The target was a bAvd-like domain-containing protein from Desulfobacterales.

Target sequence: MTLQTGDIHALTRVYDLLLWIIPVLEKYPKTQKFLLADRIETGLLDIQDLLLQAVYTKQKLQALHQSNMRLEQIRFLIRLSKDLRFLGLKQYEHASGRVDEIGREIGGWIRHCRGRETQ

Starting nanobody (VHH), numbered sequentially along the chain: DVQLQESGGGSVQAGGSLTLSCTASGLNFRFMILGWYRQAPGKERELIATISSRGKPIYKDSVQGRFIITRDNTGDNTKSTVTLQMNRLKPEDTAVYYCNTLIVLYMRSTWGQGTRVTVSS

Modelled complex:
């Protein structure tokens, strides 16, 4: 079992976002910590688990597509956090940019897997 | 910087058991995926088991069912203890065993000295 450069990049981007966003989520209003902040944190940890699964399995596309679906849910929750004013504009832009980086890494990984299937 | 120290290696006969320990310290281990690697003489270092930040293990086929990885994240997100329980050991398990993060080069993690495991037939 050998890690590929794309595997490392995707996992690294998720770790970076977790490191940055968890202290931010801890500052959400009490009533929203368990409904919104927890869902964002859990969703990112789910993506980490799915990407790790993709490292170990031949059925990489399933885990990668599931990761993408979870990432879109997180993007929505981050936008909702901004609209509810739990994130400032700078925080929202930073979080959104990191989500975009994760999406690009997962997308590249998917294209790599499909390239082998069609070429 | 991440600091790693392995222990628990030794010599055993085939069929025996050993438990390896790793103490990892540094920034924010709470969210890191940690793993055990091994390097047999003349071979490249290989990843054999990982444990997610939430404690979910995954194993390489060659050790599945024989090795058990666990982790204990103590307190303040700055320390983690990772354990590899190795059962029904085979001579081909002879190697120096290392623990590290999955993204070792990116996180500026350095390899420890490792812990030597020798399995006699």
């Amino acid at each position: 079992m050998t890690l590929q450069t794309g595997d490392i990049h995707a996992l690294t981007r998720v770790y970076d976002l977790l490191l940055w966003i968890i202290p931010v989520l801890e500052k959400y209003p009490k009533t929203q910590k368990f409904l919104l902040a927890d869902r964002i944190e859990t969703g990112l940890l789910d993506i980490q688990d799915l990407l790790l699964q993709a490292v170990y399995t031949k059925q990489k596309l399933q885990a990668l597509h599931q990761s993408n679906m979870r990432l879109e849910q997180i993007r929505f929750l981050i936008r909702l956090s901004k609209d509810l004013r739990f994130l400032g504009l700078k925080q929202y832009e930073h979080a959104s940019g990191r989500v975009d980086e994760i999406g690009r890494e997962i997308g590249g990984w998917i294209r790599h897997c499909r390239g082998r299937e069609t070429q | 910087d991440v600091q790693l120290q392995e222990s628990g290696g030794g010599s055993v006969q085939a069929g025996g058991s050993l438990t390896l320990s790793c103490t990892a310290s540094g920034l924010n281990f709470r969210f890191m995926i940690l793993g055990w690697y091994r390097q047999a003489p003349g071979k490249e270092r290989e990843l054999i088991a990982t444990i997610s930040s939430r404690g979910k293990p995954i194993y390489k086929d060659s050790v599945q069912g024989r090795f058990i990885i666990t982790r204990d994240n103590t307190g303040d997100n700055t320390k983690s203890t990772v354990t590899l329980q190795m059962n029904r050991l085979k001579p081909e398990d002879t190697a120096v065993y290392y623990c590290n993060t999955l993204i070792v080069l990116y996180m500026r993690s350095t390899w420890g000295q490792g812990t030597r495991v020798t399995v006699s037939s």

All structures were computed rather than measured, as was every verdict on whether a mutation strengthened, weakened or maintained binding.

## Mutant 1: S53G and Y59W

Together, S53G and Y59W in CDR2 were predicted to be unfavorable for binding. Ser53 had hydrogen-bonded to target Gln48, whereas glycine only grazed it, and Trp59 stayed as marginal to target Tyr56 as Tyr59 had been. Binder Thr50 also lost its hydrogen bond to that tyrosine. New contacts from binder Ser52 and Lys56 to target Asp49 apparently did not compensate, and the starting design remained the running best.

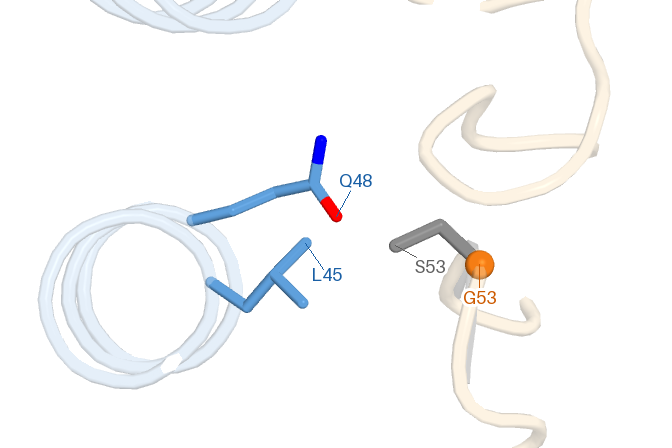
S53G near target Leu45 and Gln48, with the old side chain in gray, the new one in orange and target residues in blue. These views use one predicted model apiece and draw its polar contacts as dashes; some don't hold up in repeat predictions, and the text doesn't count them.

## Mutant 2: S53G and Y106H

The variant carrying S53G and the CDR3 mutation Y106H was expected to lose affinity. His106 gave up the tyrosine's packing against target Thr12 to lie against Asp16 and hydrogen-bond with it. Gly53 again lacked the bond to target Gln48, although binder Ser52 gained one to target Asp49. This repeated loss suggested that the Ser53 hydroxyl was useful, but S53G was never tested alone.

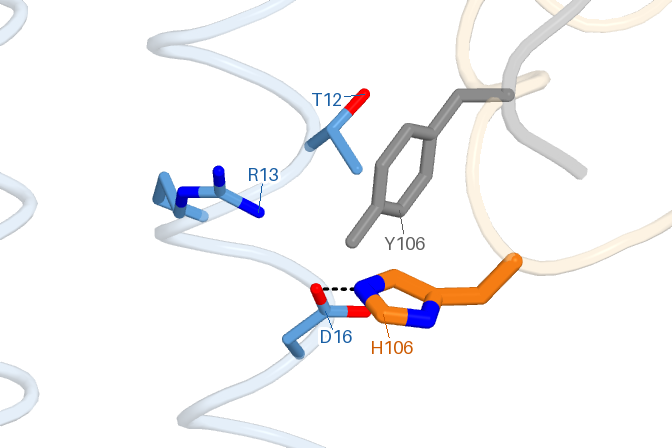
Y106H near target Thr12, Arg13 and Asp16, with the old binder laid onto the new pose.

## Mutant 3: R30E and S52E

With R30E in CDR1 and S52E in CDR2, predicted binding was far weaker than that of the running best. The complex could not be modelled reliably, so the new contacts were unknown. Arg30 had formed a salt bridge with target Glu41, and Ser52 had sat at the edge of target Asp49 and Leu52. Each mutation therefore put a negative charge near an acidic residue, making repulsion a plausible cause.

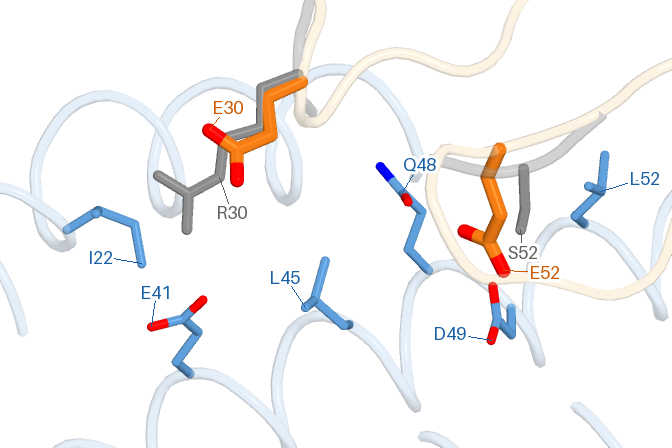
S52E and R30E laid onto the earlier design's pose, with target residues including Glu41, Asp49 and Leu52.

## Mutant 4: K56P and M107I

Against the running best, the pairing of K56P in CDR2 and M107I in CDR3 was judged worse in computed binding. No dependable pose emerged. Lys56 had made a salt bridge with target Asp49, and Met107 had rested against target Tyr15. Proline removes the charge and restricts the backbone, while isoleucine is less flexible than methionine, so either could have contributed.

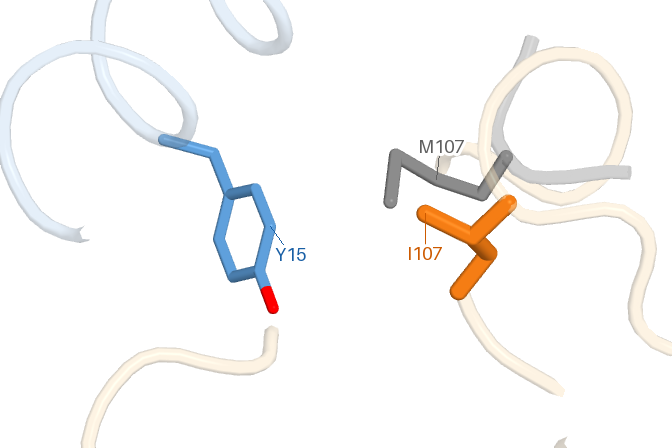
M107I beside target Tyr15.

## Mutant 5: I58L

The CDR2 mutation I58L was predicted to be favorable. Leucine lay against target Leu52 and Tyr56, just as isoleucine had, so the contacts did not explain the gain. Moving the side-chain branch farther from the backbone may have improved the fit to this hydrophobic patch. The mutant became the running best.

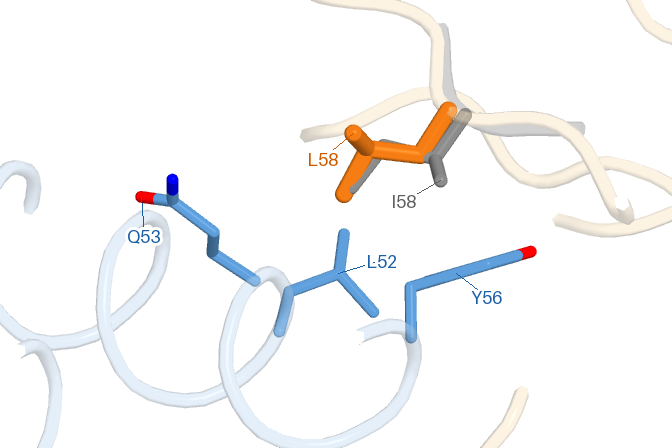
I58L with target Leu52, Gln53 and Tyr56.

## Mutant 6: N28F

The N28F variant, altered in CDR1, was expected to lose affinity. Asn28 had only brushed target Tyr15 in the running best, whereas phenylalanine settled against target Leu19, and binder Tyr106 gained contact with target His9. However, binder Phe31 lost its packing with target Leu18, and binder Lys56 its salt bridge with target Asp49. Accommodating the ring may have disturbed more useful interactions.

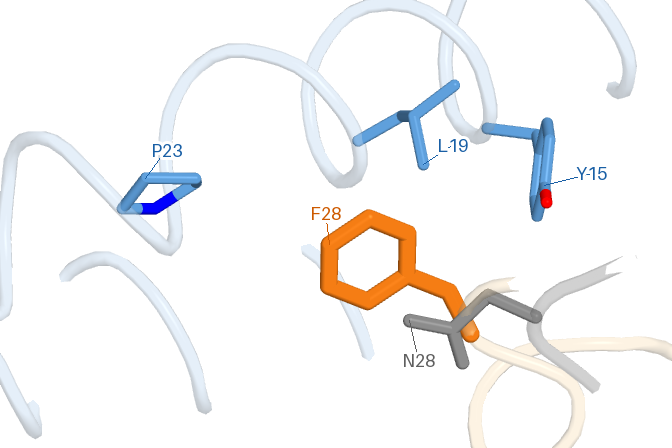
N28F with target Tyr15, Leu19 and Pro23.

## Mutant 7: I33A and Y106G

For the mutant combining I33A in CDR1 with Y106G in CDR3, modelled binding was much weaker than that of the running best. Ile33 had spanned target Gln48 and Leu52, but alanine reached only Leu52. Binder Phe31 lost target Leu18, while framework Leu47 gained target Tyr56. Neither tyrosine nor glycine at 106 held a consistent contact. Reduced packing at 33 and a looser CDR3 were both possible causes.

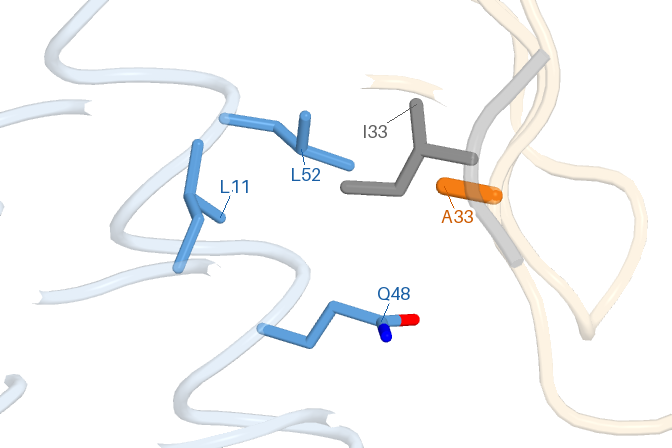
I33A with target Leu11, Gln48 and Leu52.

## Mutant 8: R54Q

Compared with the running best, the CDR2 mutant R54Q was judged worse in predicted binding. Like arginine, glutamine lay along target Leu45 and hydrogen-bonded to its backbone. The salt bridges to target Asp46 and Asp49, however, became hydrogen bonds from a neutral side chain, and binder Phe31 lost contact with target Leu18. Because the partners of residue 54 were unchanged, the result suggested that arginine's charge mattered at this acidic site.

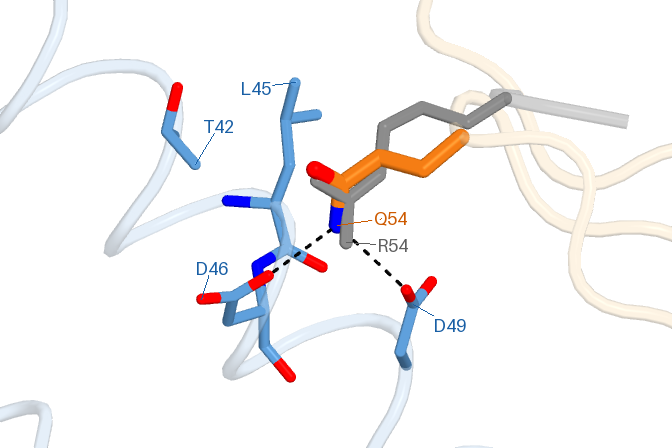
R54Q with target Thr42, Leu45, Asp46 and Asp49.

## Mutant 9: I33N and R54K

The combination of I33N and R54K was predicted to be strongly unfavorable. It yielded no trustworthy model of the complex. Asparagine put a polar amide where Ile33 had covered target Gln48 and Leu52. Lysine kept the charge at 54, but lacks the broad guanidinium group with which arginine can engage target Asp46, Asp49 and the Leu45 backbone at once. The effects could not be separated.

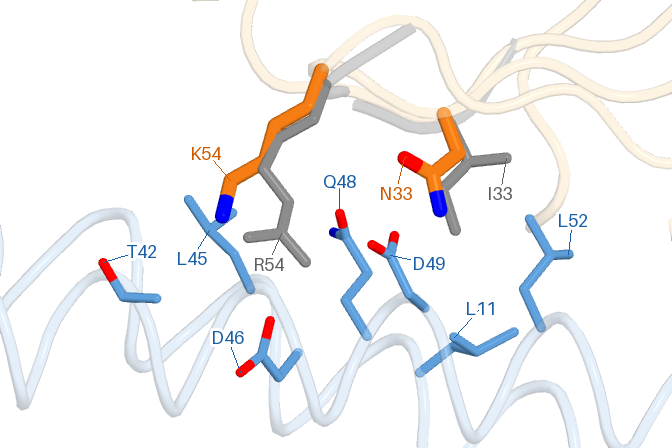
R54K and I33N laid onto the earlier design's pose, with target residues including Asp46, Gln48, Asp49 and Leu52.

## Mutant 10: S53N and L102H

The variant with S53N in CDR2 and L102H in CDR3 was expected to lose much of its affinity. Its placement on the target was uncertain. Ser53 had hydrogen-bonded to target Gln48, and Leu102 had made hydrophobic contact with target Leu3. Asparagine may have been too large for the first site, or histidine too polar for the second.

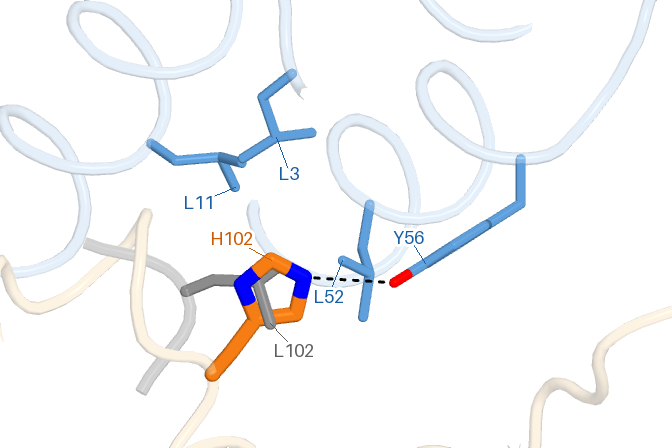
L102H with target Leu3, Leu11, Leu52 and Tyr56.

## Mutant 11: M107L

With M107L, predicted binding was on par with that of the running best. Neither methionine nor leucine made a persistent contact with the target, which probably explained the tolerance. Binder Asn28 gained a backbone hydrogen bond to target Tyr15, and binder Ile33 reached target Leu11, with no evident benefit. The mutation was not retained.

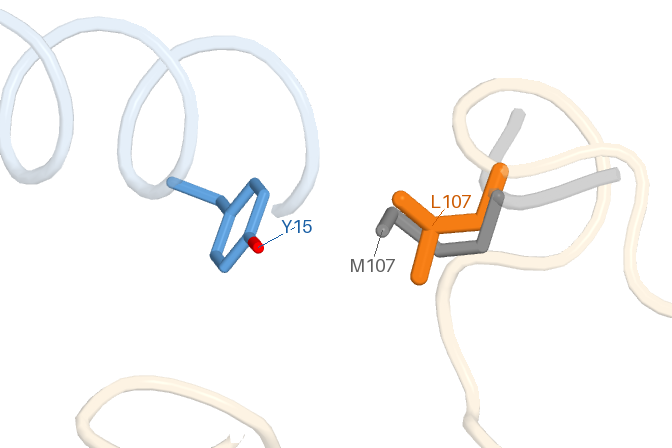
M107L near target Tyr15.

## Mutant 12: M32V and T50Y

Set against the running best, M32V in CDR1 with T50Y in CDR2 was judged far worse in computed binding. Valine kept the methionine's contact with target Tyr15. Thr50 had nestled against target Tyr56 and hydrogen-bonded to it through both backbone and side chain, whereas Tyr50 gave all this up and leaned on target Leu52. Binder Leu58 lost contact with that leucine, binder Leu47 traded target Met1 for Tyr56, and binder Phe31 gained target Leu19. Crowding by the ring at 50 was the likelier cause, although it was not isolated.

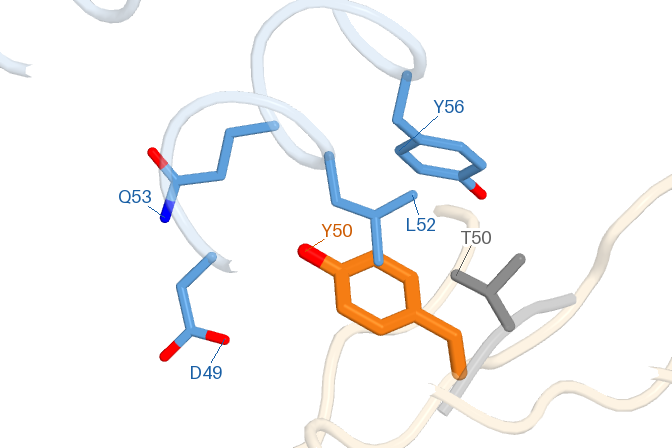
T50Y with target Asp49, Leu52, Gln53 and Tyr56.

## Mutant 13: R30H and S52D

R30H together with S52D was predicted to be highly unfavorable. No binding pose could be assigned with confidence. A mostly neutral histidine would be a poor substitute in the salt bridge between Arg30 and target Glu41. Ser52 had hydrogen-bonded to target Asp49 in the running best, and aspartate would be expected to repel that partner. As in mutant 3, an acid at 52 coincided with the loss of Arg30, leaving their roles unresolved.

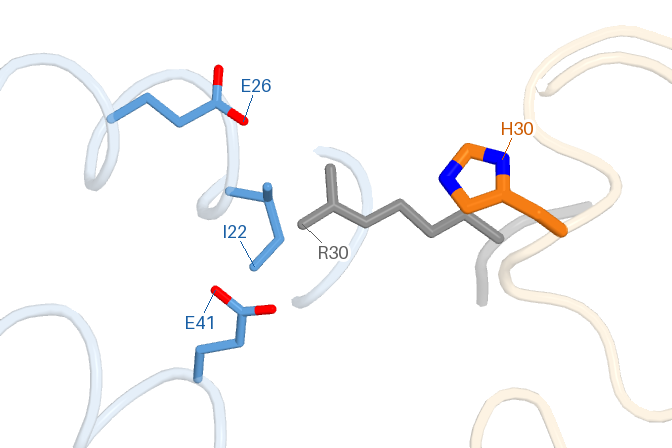
R30H laid onto the earlier design's pose, with target Ile22, Glu26 and Glu41.

## Mutant 14: R54P and L102F

The variant bearing R54P and L102F was expected to suffer a large loss of affinity. It too lacked a reliable pose. Proline could not reproduce the Arg54 interactions with target Leu45, Asp46 and Asp49, and may have distorted CDR2. Phenylalanine kept position 102 hydrophobic but added bulk where leucine had met target Leu3. Since Arg54 was removed as well, this said little about the ring itself.

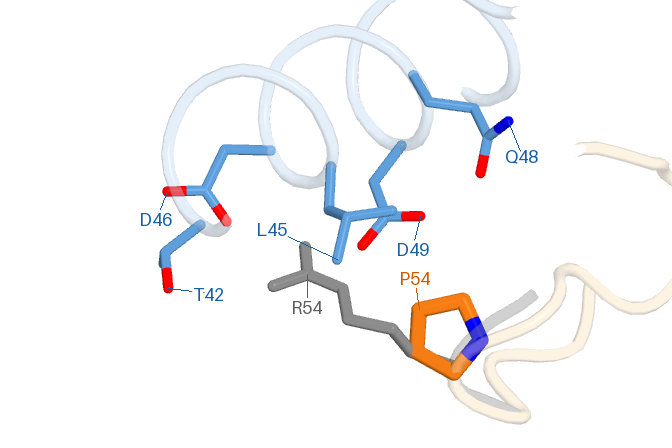
R54P laid onto the earlier design's pose, with target residues including Leu45, Asp46 and Asp49.

## Mutant 15: N28D and M107D

With N28D and M107D, modelled binding was stronger than that of the running best. Asp28 rested against target Leu19, where asparagine had only skimmed Tyr15, and Asp107, like methionine, had no stable target contact. In CDR3, Leu102 gained target Leu11, while Val104 met target Ile8 and made a backbone hydrogen bond to Thr12.

Phe28 had also reached target Leu19 without benefit, so a better-seated CDR3 was the more plausible explanation, though neither mutation could be credited alone. The salt bridge from binder Arg30 to target Glu41 disappeared, suggesting that it was dispensable. Both mutations were carried into the new running best.

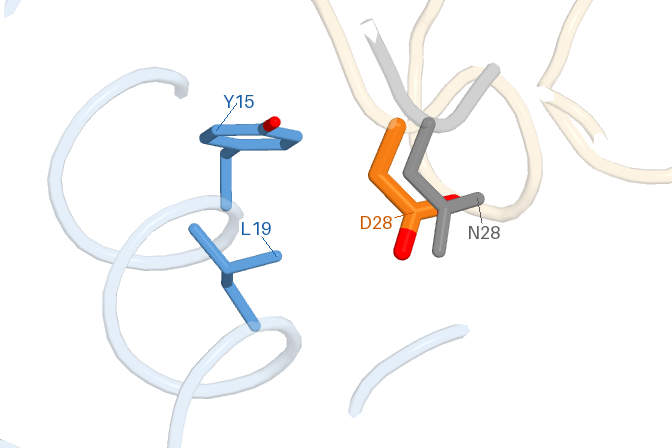
N28D with target Tyr15 and Leu19.

## Mutant 16: I33A

Assessed alone against the new running best, I33A was judged worse in predicted binding. Isoleucine had contacted target Leu11, Gln48 and Leu52, of which alanine kept only Leu52. Binder Leu102 shifted from target Leu3 to Leu52, binder Leu47 also lost Leu3, and binder Thr50 lost Leu52. The smaller side chain probably left a gap that its neighbors could not fill without giving up their own packing.

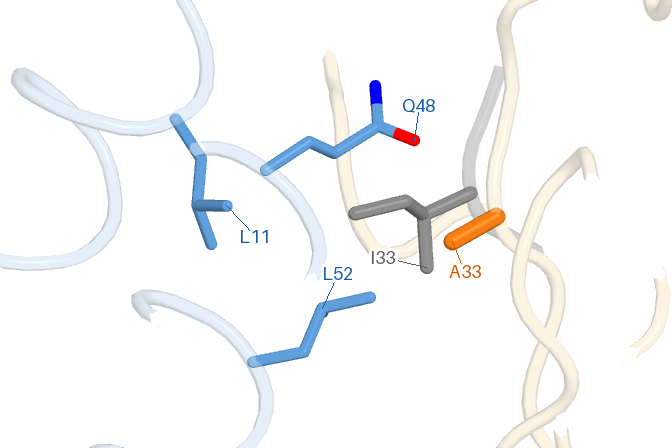
I33A beside target Leu11, Gln48 and Leu52.

## Mutant 17: M32A and L58F

The pair M32A and L58F was predicted to be favorable. Alanine retained little of the methionine's contact with target Tyr15. Phenylalanine covered target Gln53 as well as Leu52 and Tyr56, and binder Ser53 added a backbone hydrogen bond to target Gln48. The broad aromatic face may have suited this patch, although a benefit from trimming residue 32 was also possible. The double mutant became the running best.

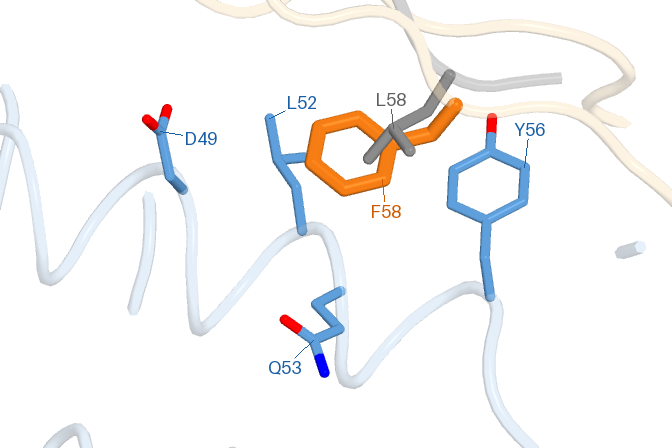
L58F with target Asp49, Leu52, Gln53 and Tyr56.

## Mutant 18: F58L and V104L

The variant with F58L and the CDR3 mutation V104L was expected to lose affinity. Leu58 still reached target Leu52, Gln53 and Tyr56, so any advantage of phenylalanine was not simply its reach. Leu104 lost valine's contact with target Ile8 and its backbone hydrogen bond to Thr12, which it now only grazed. Binder Ile33 also lost target Leu11, and the hydrogen bonds from binder Glu46 to the target Met1 backbone and from binder Ser52 to target Asp49 disappeared. The longer side chain at 104 may have unseated CDR3, but the reversion at 58 could also have contributed.

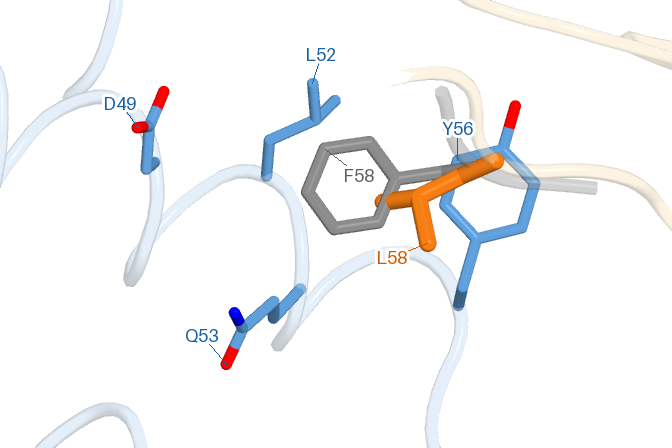
F58L with target Asp49, Leu52, Gln53 and Tyr56.

## Mutant 19: V104A

For V104A, predicted binding was on par with that of the running best. Alanine lost the contact with target Ile8 but kept the backbone hydrogen bond to target Thr12. Taken with the Leu104 mutant, this suggested that the backbone bond mattered more than the side-chain packing. The mutation was not retained.

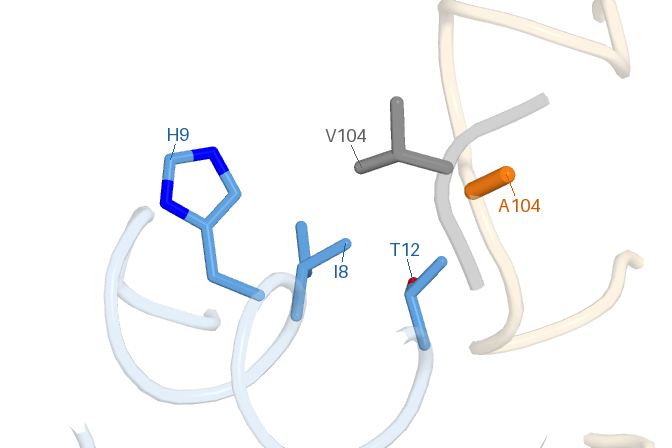
V104A with target Ile8, His9 and Thr12.

## Final design

The best design overall was mutant 17, which differed from the start by N28D, M32A, I58F (by way of leucine) and M107D. Its interface was modelled with confidence, and its predicted binding was far better than that of the starting nanobody.

Final sequence: DVQLQESGGGSVQAGGSLTLSCTASGLDFRFAILGWYRQAPGKERELIATISSRGKPFYKDSVQGRFIITRDNTGDNTKSTVTLQMNRLKPEDTAVYYCNTLIVLYDRSTWGQGTRVTVSS

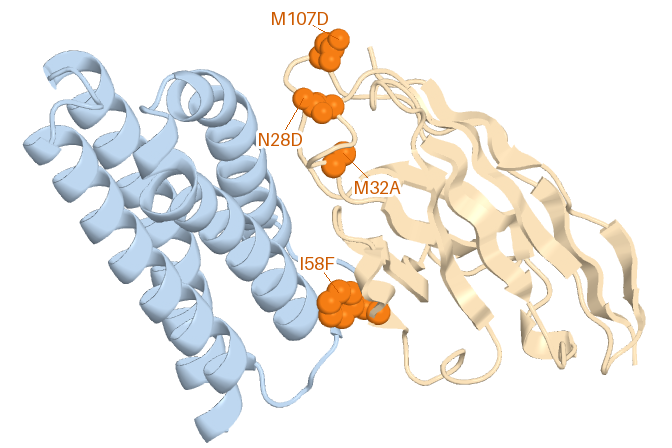
The final complex, with the target in pale blue, the binder in pale orange and the side chains that differ from the start as orange spheres.

## What the predictions favored

The predictions favored hydrophobic coverage of the target's helices. Binder Ile33 needed enough bulk to span target Leu11, Gln48 and Leu52. Over target Leu52 and Tyr56, binder position 58 did better with leucine than isoleucine, and the best design carried phenylalanine. Binder Phe31 covered target Tyr15, Leu18 and Ile22, and Ile103 covered Leu11, Thr12 and Tyr15, although neither was varied. Binder Leu47 and Leu102 lay against target Leu3.

On the polar side, the predictions favored arginine at 54, facing target Asp46 and Asp49. The best design also kept small hydroxyl-bearing residues at 50, 52 and 53, bonded to target Tyr56, Asp49 and Gln48 respectively. Valine or alanine at 104 preserved the backbone bond to target Thr12. Positions 32 and 107 did not need their methionines, and aspartates at 28 and 107 were favorable as a pair.

The clearest changes to avoid were shrinking Ile33, neutralizing Arg54 and placing phenylalanine at 28. Acids at 52, tyrosine at 50, glycine or asparagine at 53, proline in CDR2, rings at 102 and leucine at 104 also accompanied weaker predicted binding, but only in double mutants, so the evidence against each was less certain.